Designing a helical minibinder against MtrR

The site on MtrR, an HTH-type transcriptional regulator from Finegoldia, poses a problem of mixed chemistry. Tyrosine rings offer surface to bury, but they sit among lysines, an arginine, an aspartate and small polar side chains. A binder has to cover the rings without stranding those charges and hydrogen-bonding groups away from water.

Target sequence: MNADYTKKMIMENLINLLNRMPLNKITVGKLAEECGINRNTIYYHFKDLNQIIDTIFEIRLKRVLNESDNISWEDSFIEEMQFAIDNKTAIYHIYNSISRKTLSDYLYNKSGQIMRTYIENVDKEIHAKKDDKEIIIKFFQSAITDLVIRWLTSGMDEDIEKKIKRIGFLLKDTVKSSLTRSKMS

Starting binder, 92 residues: SLLAEAEDLYSSFLEVEASSSSSDSPAAKKARKALLREFFRLQREYDEQNGVNNDDDEDDADDDEEVSAEELEGMLEILLNALREAAKAAAQ

Predicted complex (target, then binder):
Amino acid sequence: MNADYTKKMIMENLINLLNRMPLNKITVGKLAEECGINRNTIYYHFKDLNQIIDTIFEIRLKRVLNESDNISWEDSFIEEMQFAIDNKTAIYHIYNSISRKTLSDYLYNKSGQIMRTYIENVDKEIHAKKDDKEIIIKFFQSAITDLVIRWLTSGMDEDIEKKIKRIGFLLKDTVKSSLTRSKMS
Amino acid sequence: SLLAEAEDLYSSFLEVEASSSSSDSPAAKKARKALLREFFRLQREYDEQNGVNNDDDEDDADDDEEVSAEELEGMLEILLNALREAAKAAAQ
């Protein structure tokens, strides 16, 4: 069994535990028991439970970024929100374990990586001014981050997938036109 | 400091490996088990300093589990890296 398979199994079992109990009730010992392995194996791969959680979300982000040529920015965000919906209990156990600042910084960073990838792809044939491109990236990054935070704070009460699709439709070509306008002056 | 204790533990691991004619000898296994117990003591202290779950429901003191030299080295390297990162952050 290679290290990647073992890490995946550990991560999957941690999500399963988080769907049943708060993070503060989970220990590495309990996770090892759930996995049918000893603690040594977990500590051979991860420094603590928080690193396991971080790795779950980093792997998901990398997959989304690697698929960026094949899916829209809207679908990228929708896939991650569907994961949160499908694992709502686990997400709120994680949410309740971190500060609002930590959550905001994390979402801002990840939204930024997605929006940067999308906007850089649109810019490939335009070559907008660097400073203008950064303004546009940060504008959308900030807007999406706030939308996701409000959705989480509300208990996932609204149909965020429908809202994101509608935003993409209403703002169709806005990124391209903004990048093109950068070249006009 | 916890980082210094972890560095001492890693040095002790290297000494055990250098003095052993075989990693499977009873003496090597016994020495590694002692090192593993010390590893878990340091790991618990690391968890406490970082506000990670201290309410462990088990200190299976009967952790008579064997650990390979490769496994213990990897565990030590991860703990050392975590402690070095924490020390660097504290210096900021």
């Amino acid at each position: 069994m290679n290290a990647d398979y073992t890490k995946k199994m550990i991560m999957e079992n941690l999500i399963n535990l988080l769907n049943r109990m708060p993070l503060n009730k989970i220990t590495v010992g309990k996770l090892a028991e759930e996995c049918g392995i000893n603690r040594n194996t977990i500590y051979y791969h991860f420094k603590d439970l928080n690193q396991i959680i971080d790795t779950i979300f980093e792997i998901r982000l990398k997959r989304v970024l690697n698929e960026s040529d094949n899916i829209s920015w809207e679908d990228s965000f929708i896939e991650e929100m569907q994961f949160a919906i499908d694992n709502k209990t686990a997400i709120y156990h994680i949410y309740n374990s971190i500060s609002r600042k930590t959550l905001s910084d994390y979402l801002y960073n990840k939204s930024g990586q997605i929006m940067r990838t999308y906007i850089e792809n649109v810019d490939k044939e335009i070559h907008a001014k660097k400073d203008d491109k950064e303004i546009i990236i940060k504008f959308f990054q900030s807007a999406i981050t706030d939308l996701v935070i409000r959705w989480l704070t509300s208990g996932m009460d609204e149909d965020i997938e429908k809202k994101i699709k509608r935003i993409g439709f209403l703002l169709k070509d806005t990124v391209k036109s903004s990048l093109t306008r950068s070249k006009m002056s | 400091s916890l980082l210094a204790e972890a560095e001492d533990l890693y040095s002790s691991f290297l000494e055990v490996e250098a003095s052993s004619s075989s990693s499977d000898s009873p003496a090597a296994k016994k020495a590694r088990k002692a090192l593993l117990r010390e590893f878990f003591r340091l790991q618990r202290e690391y968890d406490e300093q970082n506000g990670v779950n201290n309410d462990d429901d088990e200190d299976d003191a009967d952790d008579d589990e064997e650990v390979s030299a490769e496994e213990l080295e990897g565990m030590l390297e991860i703990l050392l890296n975590a402690l070095r990162e924490a020390a660097k952050a504290a210096a900021q």

All structures and effects on binding described here are a model's predictions, presumably reasonable but never measured.

At the start, the binder's second and third helices met the target around Arg39, Asn40, Tyr43, Tyr44 and Lys47, while the acidic loop between those helices reached the target's Asn24. Each candidate was made from the baseline, the best design up to that point. Swaps always refer to binder residues.

1. Asp55Thr/Asp56Ser/Glu85Arg made predicted binding much weaker. Loop positions 55 and 56 only grazed the target's Thr27 before and after, and position 85 in the third helix had no stable partner either way. Elsewhere, binder Asn53 lost its hydrogen bond to the backbone of target Asn24, and binder Ala82 left target Lys47. Removing acids and adding an arginine may have suited this lysine- and arginine-bearing site poorly.

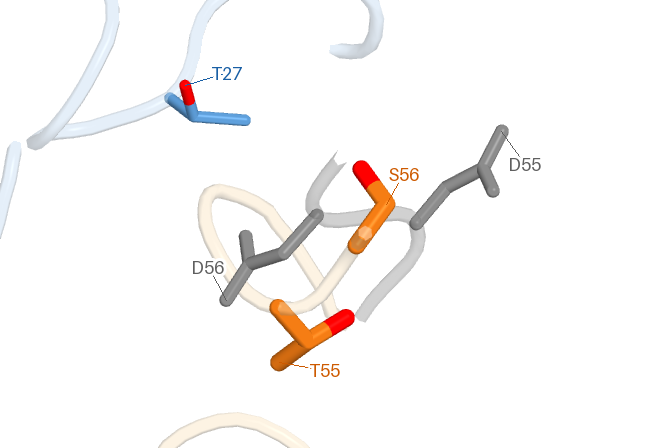
Asp56Ser and Asp55Thr beside target Thr27, with old side chains in gray, new ones in orange and target residues in blue. Dashes in these pictures mark polar contacts in a single prediction; some don't hold up in repeat predictions, and the text doesn't count them.

2. Leu36Lys/Glu58Asp/Asp63Pro underperformed badly in silico. The binder could no longer be placed reliably, so its new contacts are unknown. Leu36 in the second helix had rested on the target's Asn40; in the loop, Glu58 had brushed target Arg39 and Asp63 had no steady partner. A lysine near that arginine or a proline-stiffened loop could each have been costly.

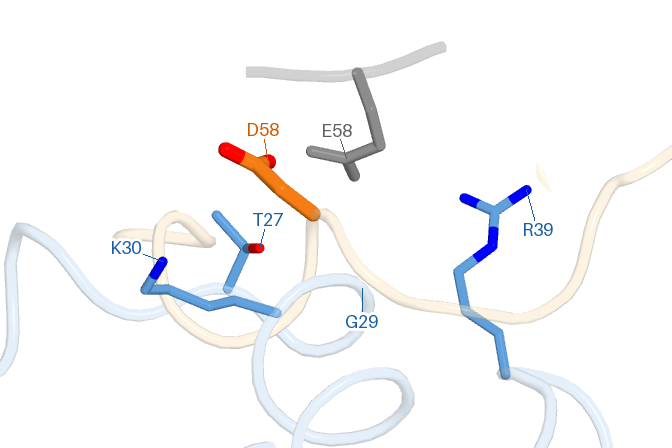
Glu58Asp, overlaid on the earlier pose, with target Thr27, Gly29, Lys30 and Arg39.

3. Leu36Trp/Glu58Asp/Glu65Asp was predicted to weaken binding sharply and gave no dependable pose. Tryptophan is much bulkier than the leucine that had lain against the target's Asn40. The aspartates kept the loop's charge but shortened side chains that had only just reached the target, Glu58 at Arg39 and Glu65 at Asn38 and Asn40. Crowding and lost reach are both plausible causes.

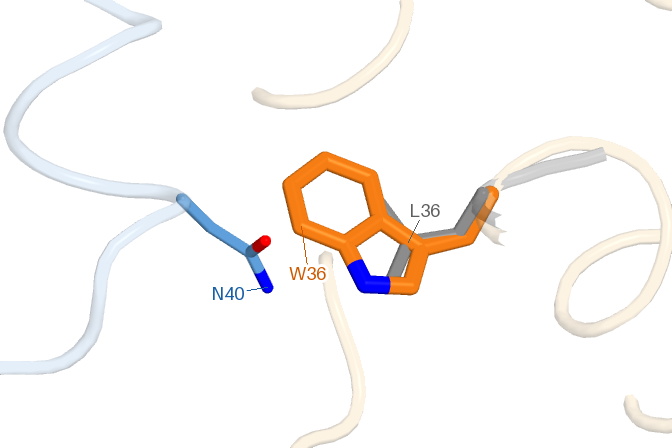
Leu36Trp, overlaid on the earlier pose, beside target Asn40.

4. With Gln43Met/Asp62Pro/Glu71Gln/Ile78Val, predicted binding was far weaker, and the placement became uncertain. Binder Gln43, in the second helix, had lain on target Tyr43 and hydrogen-bonded to the backbone of target Lys47. In the third helix, Ile78 had covered the target's Tyr44, His45 and Lys47, while Glu71 skimmed its Asn40, Thr41 and Tyr44. Valine offers less surface, and proline restricts the loop even at a position without a steady contact, but no single swap can be blamed.

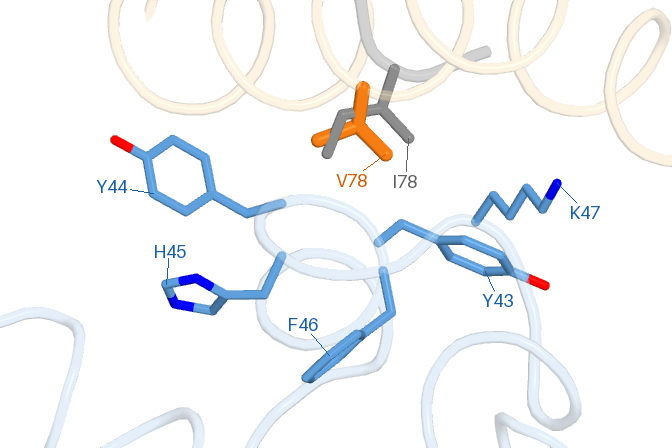
Ile78Val with target Tyr43, Tyr44, His45, Phe46 and Lys47.

5. Phe40Asn/Glu65Arg/Val67Met/Glu85Leu fell far short of the baseline in silico, with no trustworthy pose. The binder's Phe40, in the second helix, had covered target Arg39 and Tyr43, a job for which asparagine is probably too small and polar. Loop residues Glu65 and Val67 had made only glancing contact around target Asn40, and Glu85 nothing stable, although replacing both glutamates made the binder less negative.

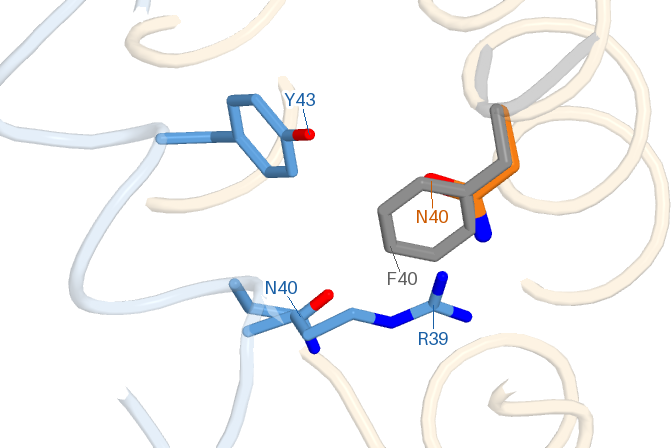
Phe40Asn, overlaid on the earlier pose, with target Arg39, Asn40 and Tyr43.

6. Leu36Met/Phe40Tyr/Glu65Lys/Glu85Asp was also predicted to weaken binding greatly. The new tyrosine still covered the target's Arg39 and Tyr43 and added a hydrogen bond to its Asn40. Binder Lys65 settled against target Asn38, Met36 loosened its hold on target Asn40, and Asp85 had no partner. These contacts do not explain so large a loss, though the charge reversal at position 65 may have contributed.

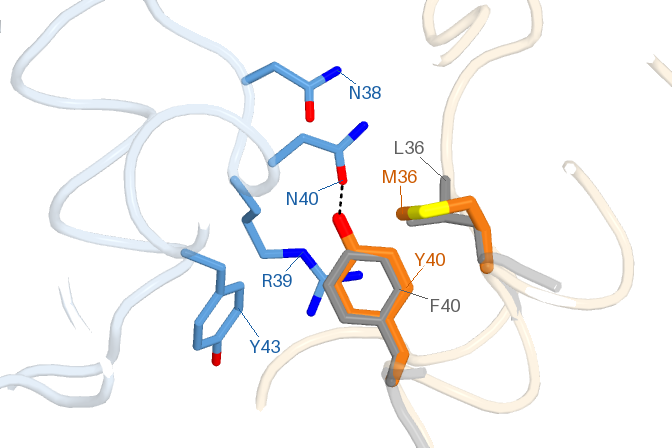
Phe40Tyr and Leu36Met with target Asn38, Arg39, Asn40 and Tyr43.

7. Asn53Leu/Glu58Phe/Glu71Asp left predicted binding much weaker and the pose unresolved. In the loop, leucine could not supply the side-chain hydrogen bond that Asn53 had made to the backbone of target Asn24, and phenylalanine put a rigid ring where an acid had approached target Arg39. Aspartate shortened a third-helix residue that scarcely reached the target's Tyr44. Losing the loop's polar anchor is one plausible cause.

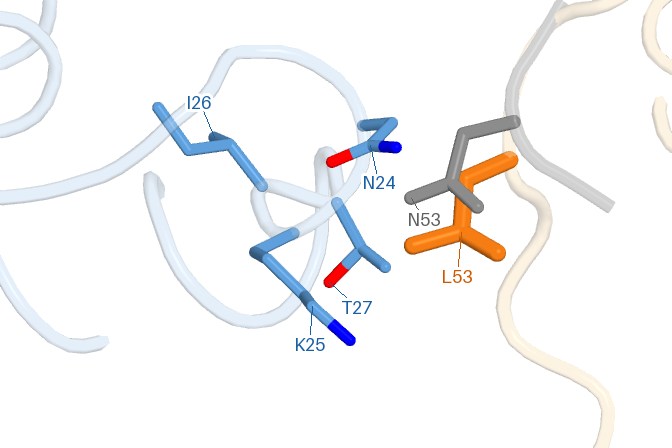
Asn53Leu with target Asn24, Lys25, Ile26 and Thr27.

8. Leu36Asp/Phe40Ile/Glu58Met/Glu65Asp underperformed by a wide margin in silico. Binder Asp36 traded packing on target Asn40 for a salt bridge with target Arg39, and Asp65 hydrogen-bonded to target Asn38. However, Ile40 held only the target's Arg39 and no longer its Tyr43, which Met58 merely grazed, and binder Ile78 slipped off target Tyr44. Exposed polar pairs, which compete with water, apparently did not make up for uncovering the rings.

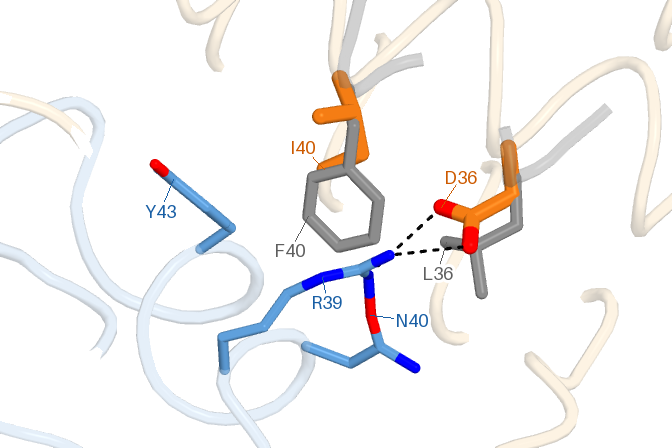
Phe40Ile and Leu36Asp with target Arg39, Asn40 and Tyr43.

9. Predicted binding was far weaker for Phe40Gln/Asp63Glu/Ala82Gly, which had no reliable placement. Glutamine removed the aromatic face that had met the target's Arg39 and Tyr43. Glycine removed the methyl group resting on target Lys47 and may have loosened the binder's third helix. The conservative loop swap at position 63, which had no steady contact, seems the least likely cause.

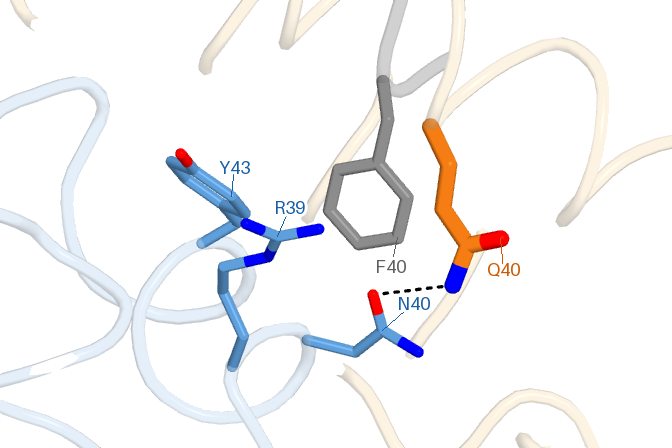
Phe40Gln with target Arg39, Asn40 and Tyr43.

10. Asp47Leu/Val52Phe/Ala61Val outperformed the baseline in silico and replaced it. In the loop, Phe52 lay against the target's Asp48 and Asn50, which valine had hardly reached, while Val61 remained without a stable partner. Leu47, in the second helix, touched the target only lightly, but it removed an acid from beside target Asp48. Added surface and relieved repulsion could both have helped. Elsewhere, binder Tyr46 gained a hydrogen bond to target Asp48, Asn53 reached target Thr27, and Glu58 made a backbone hydrogen bond with target Arg39. Binder Ile78 gave up the target's Tyr44 and His45, so those contacts were evidently dispensable here.

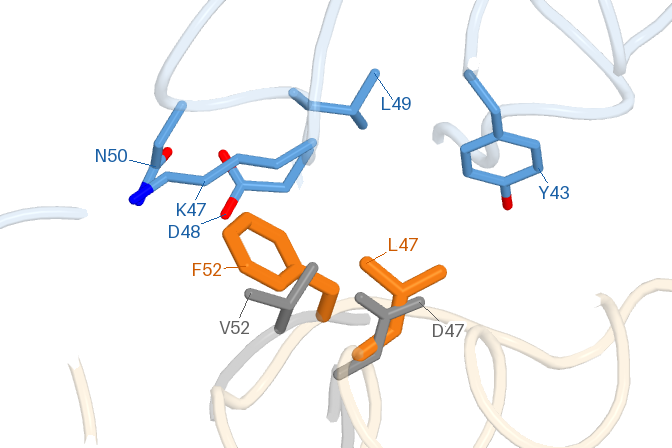
Val52Phe and Asp47Leu with target Tyr43, Lys47, Asp48, Leu49 and Asn50.

11. Phe40Lys/Glu70Asp/Met75Ile was predicted to weaken binding severely, and no credible pose emerged. Lysine put a positive charge where a ring had covered the target's Arg39. In the third helix, Glu70 had hydrogen-bonded to target Tyr44, and Met75 had spanned the target's Asn40, Tyr43 and Tyr44. The shorter aspartate and the branched isoleucine may have lacked the necessary reach.

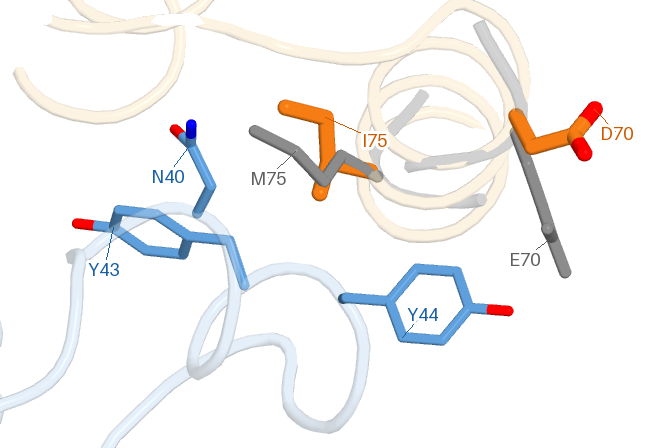
Met75Ile and Glu70Asp, overlaid on the earlier pose, with target Asn40, Tyr43 and Tyr44.

12. Phe39Tyr/Gln43Leu/Asn53Pro/Gly74Ala performed far worse in silico and could not be positioned with confidence. Binder Phe39 and Gln43 had both leaned on target Tyr43 from the second helix, and Gly74 in the third had sat just within reach of target Tyr44. Added bulk or branching there may have disturbed the fit. Proline also lacks the amide with which binder Asn53 had held the backbone of target Asn24.

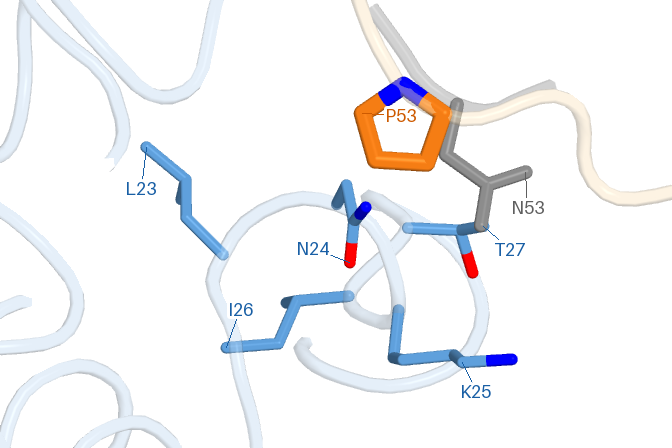
Asn53Pro, overlaid on the earlier pose, with target Leu23, Asn24, Lys25, Ile26 and Thr27.

13. Leu36Arg/Phe39Pro/Ile78Tyr gave much weaker predicted binding and an uncertain pose. Proline removed a ring from the target's Tyr43 and probably disrupted the binder's second helix. Arginine replaced the leucine on target Asn40, bringing a like charge near target Arg39, and tyrosine may have been too large for the isoleucine's place against target Lys47.

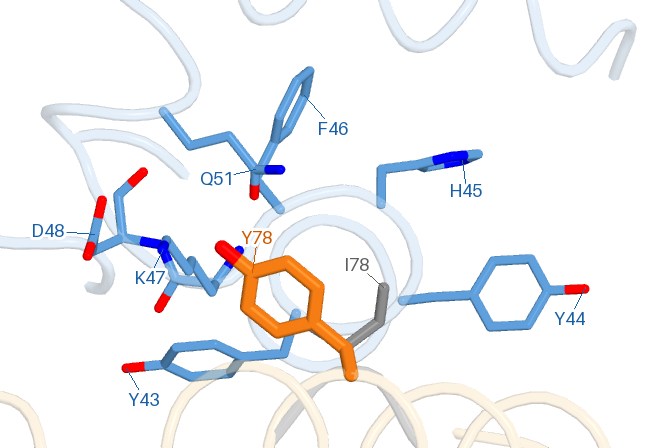
Ile78Tyr, overlaid on the earlier pose, with target residues Tyr43 through Asp48 and Gln51.

14. For Leu36Gln/Asn53Leu/Glu58Lys/Glu65Asp, predicted binding dropped steeply, again without a dependable pose. Leucine once more removed the loop amide that bonded to target Asn24. Lysine placed a positive charge at a position whose backbone bond was with target Arg39. The other swaps made the contact with target Asn40 more polar and shortened an acid near target Arg39, and their separate effects are unknown.

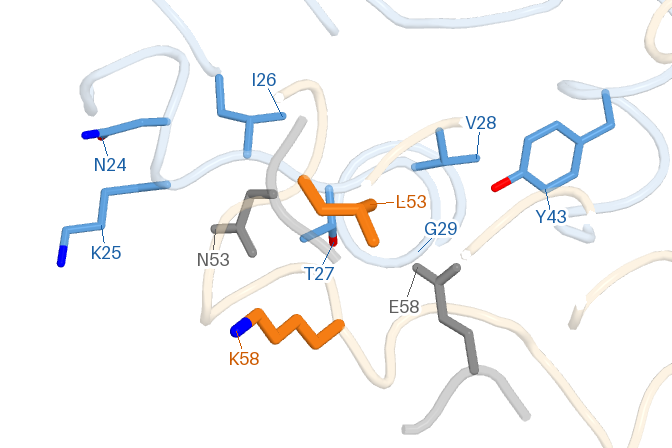
Asn53Leu and Glu58Lys, overlaid on the earlier pose, with target residues Asn24 through Gly29 and Tyr43.

15. Gln43Met/Asn54Val/Glu58Met/Glu71Gln was predicted to strengthen binding and became the baseline. Met43 stayed on the target's Tyr43 but gave up the hydrogen bond to its Lys47 backbone. Met58 kept the backbone bond with target Arg39 and added packing on target Tyr43, as did binder Leu47. Gln71 now rested firmly on the target's Asn40 and Tyr44. Val54, like the asparagine before it, only brushed target Thr27, but neighbouring Asp55 gained a hydrogen bond there. Fuller burial of the tyrosines is a likely reason for the gain. Met43 and Gln71 had appeared in candidate 4, and Met58 in candidate 8, so those losses probably reflected the accompanying swaps or the earlier baseline.

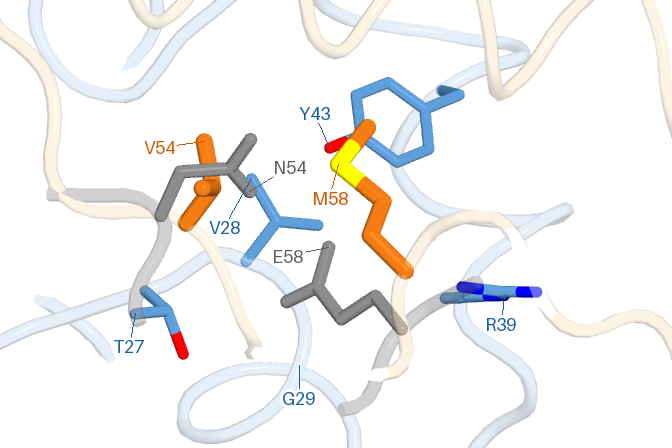
Glu58Met and Asn54Val with target Thr27, Val28, Gly29, Arg39 and Tyr43.

16. Met43Leu/Glu65Tyr/Met75Lys underperformed heavily in silico and lost any reliable placement. In this baseline, loop residue Glu65 had a salt bridge with the target's Arg39, which tyrosine cannot form. Lysine put a charge where Met75 had covered the target's Asn40, Tyr43 and Tyr44, and leucine replaced a flexible contact on target Tyr43 with a branched one. Any of these could have mattered.

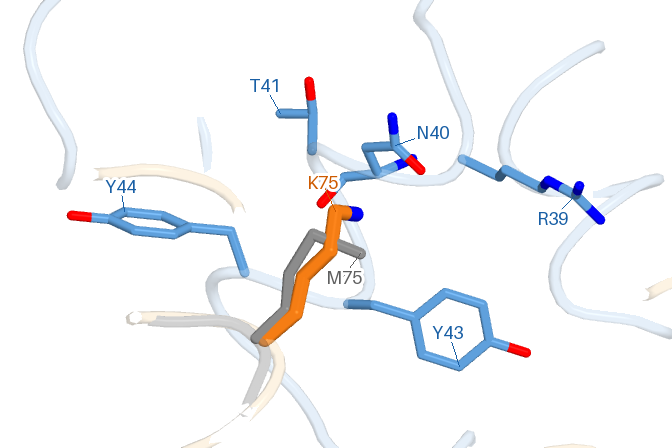
Met75Lys, overlaid on the earlier pose, with target Arg39, Asn40, Thr41, Tyr43 and Tyr44.

17. Tyr46Lys/Val54His/Met58Phe/Val61Ala made predicted binding far weaker and left the pose in doubt. Binder Tyr46, in the second helix, had hydrogen-bonded to target Asp48, and an opposite charge evidently did not guarantee a replacement. In the loop, phenylalanine may have fitted against target Tyr43 less readily than methionine. The two valines had made only slight contact, with the target's Thr27 and Arg39 respectively.

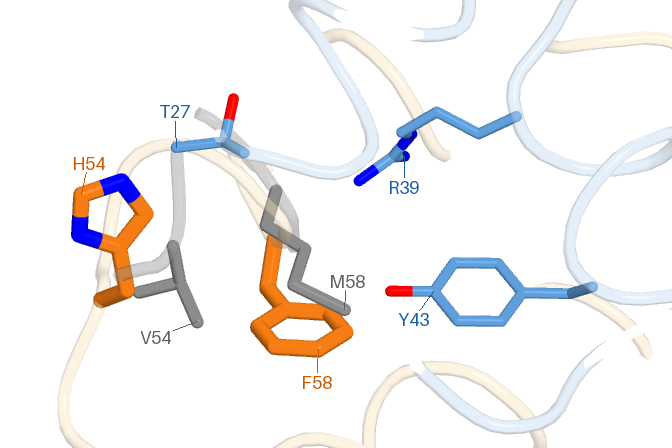
Met58Phe and Val54His with target Thr27, Arg39 and Tyr43.

The best design was candidate 15, which carried Asp47Leu/Val52Phe/Ala61Val together with Gln43Met/Asn54Val/Glu58Met/Glu71Gln. Its predicted binding was far stronger than that of the starting design, and its interface was modelled with confidence.

Final binder: SLLAEAEDLYSSFLEVEASSSSSDSPAAKKARKALLREFFRLMREYLEQNGFNVDDDMDDVDDDEEVSAEQLEGMLEILLNALREAAKAAAQ

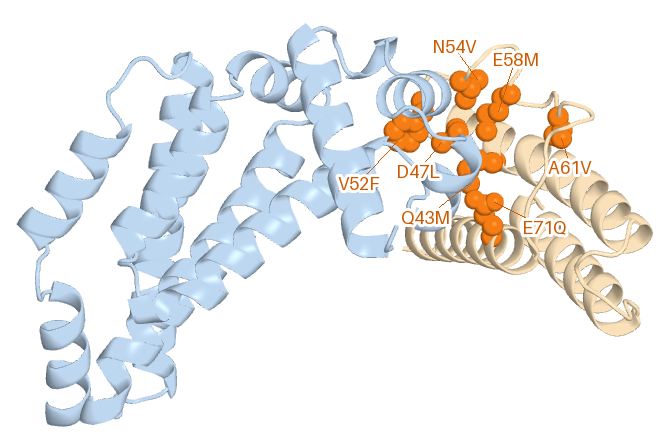
The whole final complex, with the target in pale blue, the binder in pale orange and side chains that differ from the start as orange spheres.

The predictions favored a binder that buries the target's Tyr43 under aromatic and flexible nonpolar side chains: Phe39, Phe40, Met43, Leu47, Met58 and Met75. Binder Phe40 also covered target Arg39, while Met75 and the neutral Gln71 covered target Asn40 and Tyr44. At the edges, the large ring of binder Phe52 lay over target Asp48 and Asn50, and the smaller Ile78 and Ala82 met target Lys47.

Around that core, the models favored well-placed polar partners. The binder's Asn53 bonded to the backbone of target Asn24, its Asp55 to target Thr27 and the Gly29 backbone, its Tyr46 to target Asp48, and its Glu70 to target Tyr44. Target Arg39 took backbone hydrogen bonds at binder positions 58 and 60 and a salt bridge from Glu65, while target Lys47 paired with binder Glu85.

The predictions disfavored candidates that added positive charge near the target's Arg39 or Lys47, introduced prolines, or replaced binder Leu36, Phe40, Asn53 or Met75. They also disfavored trading tyrosine coverage for exposed polar contacts. Every candidate combined several swaps, so these preferences are inferences from groups of changes, and none isolates a single residue.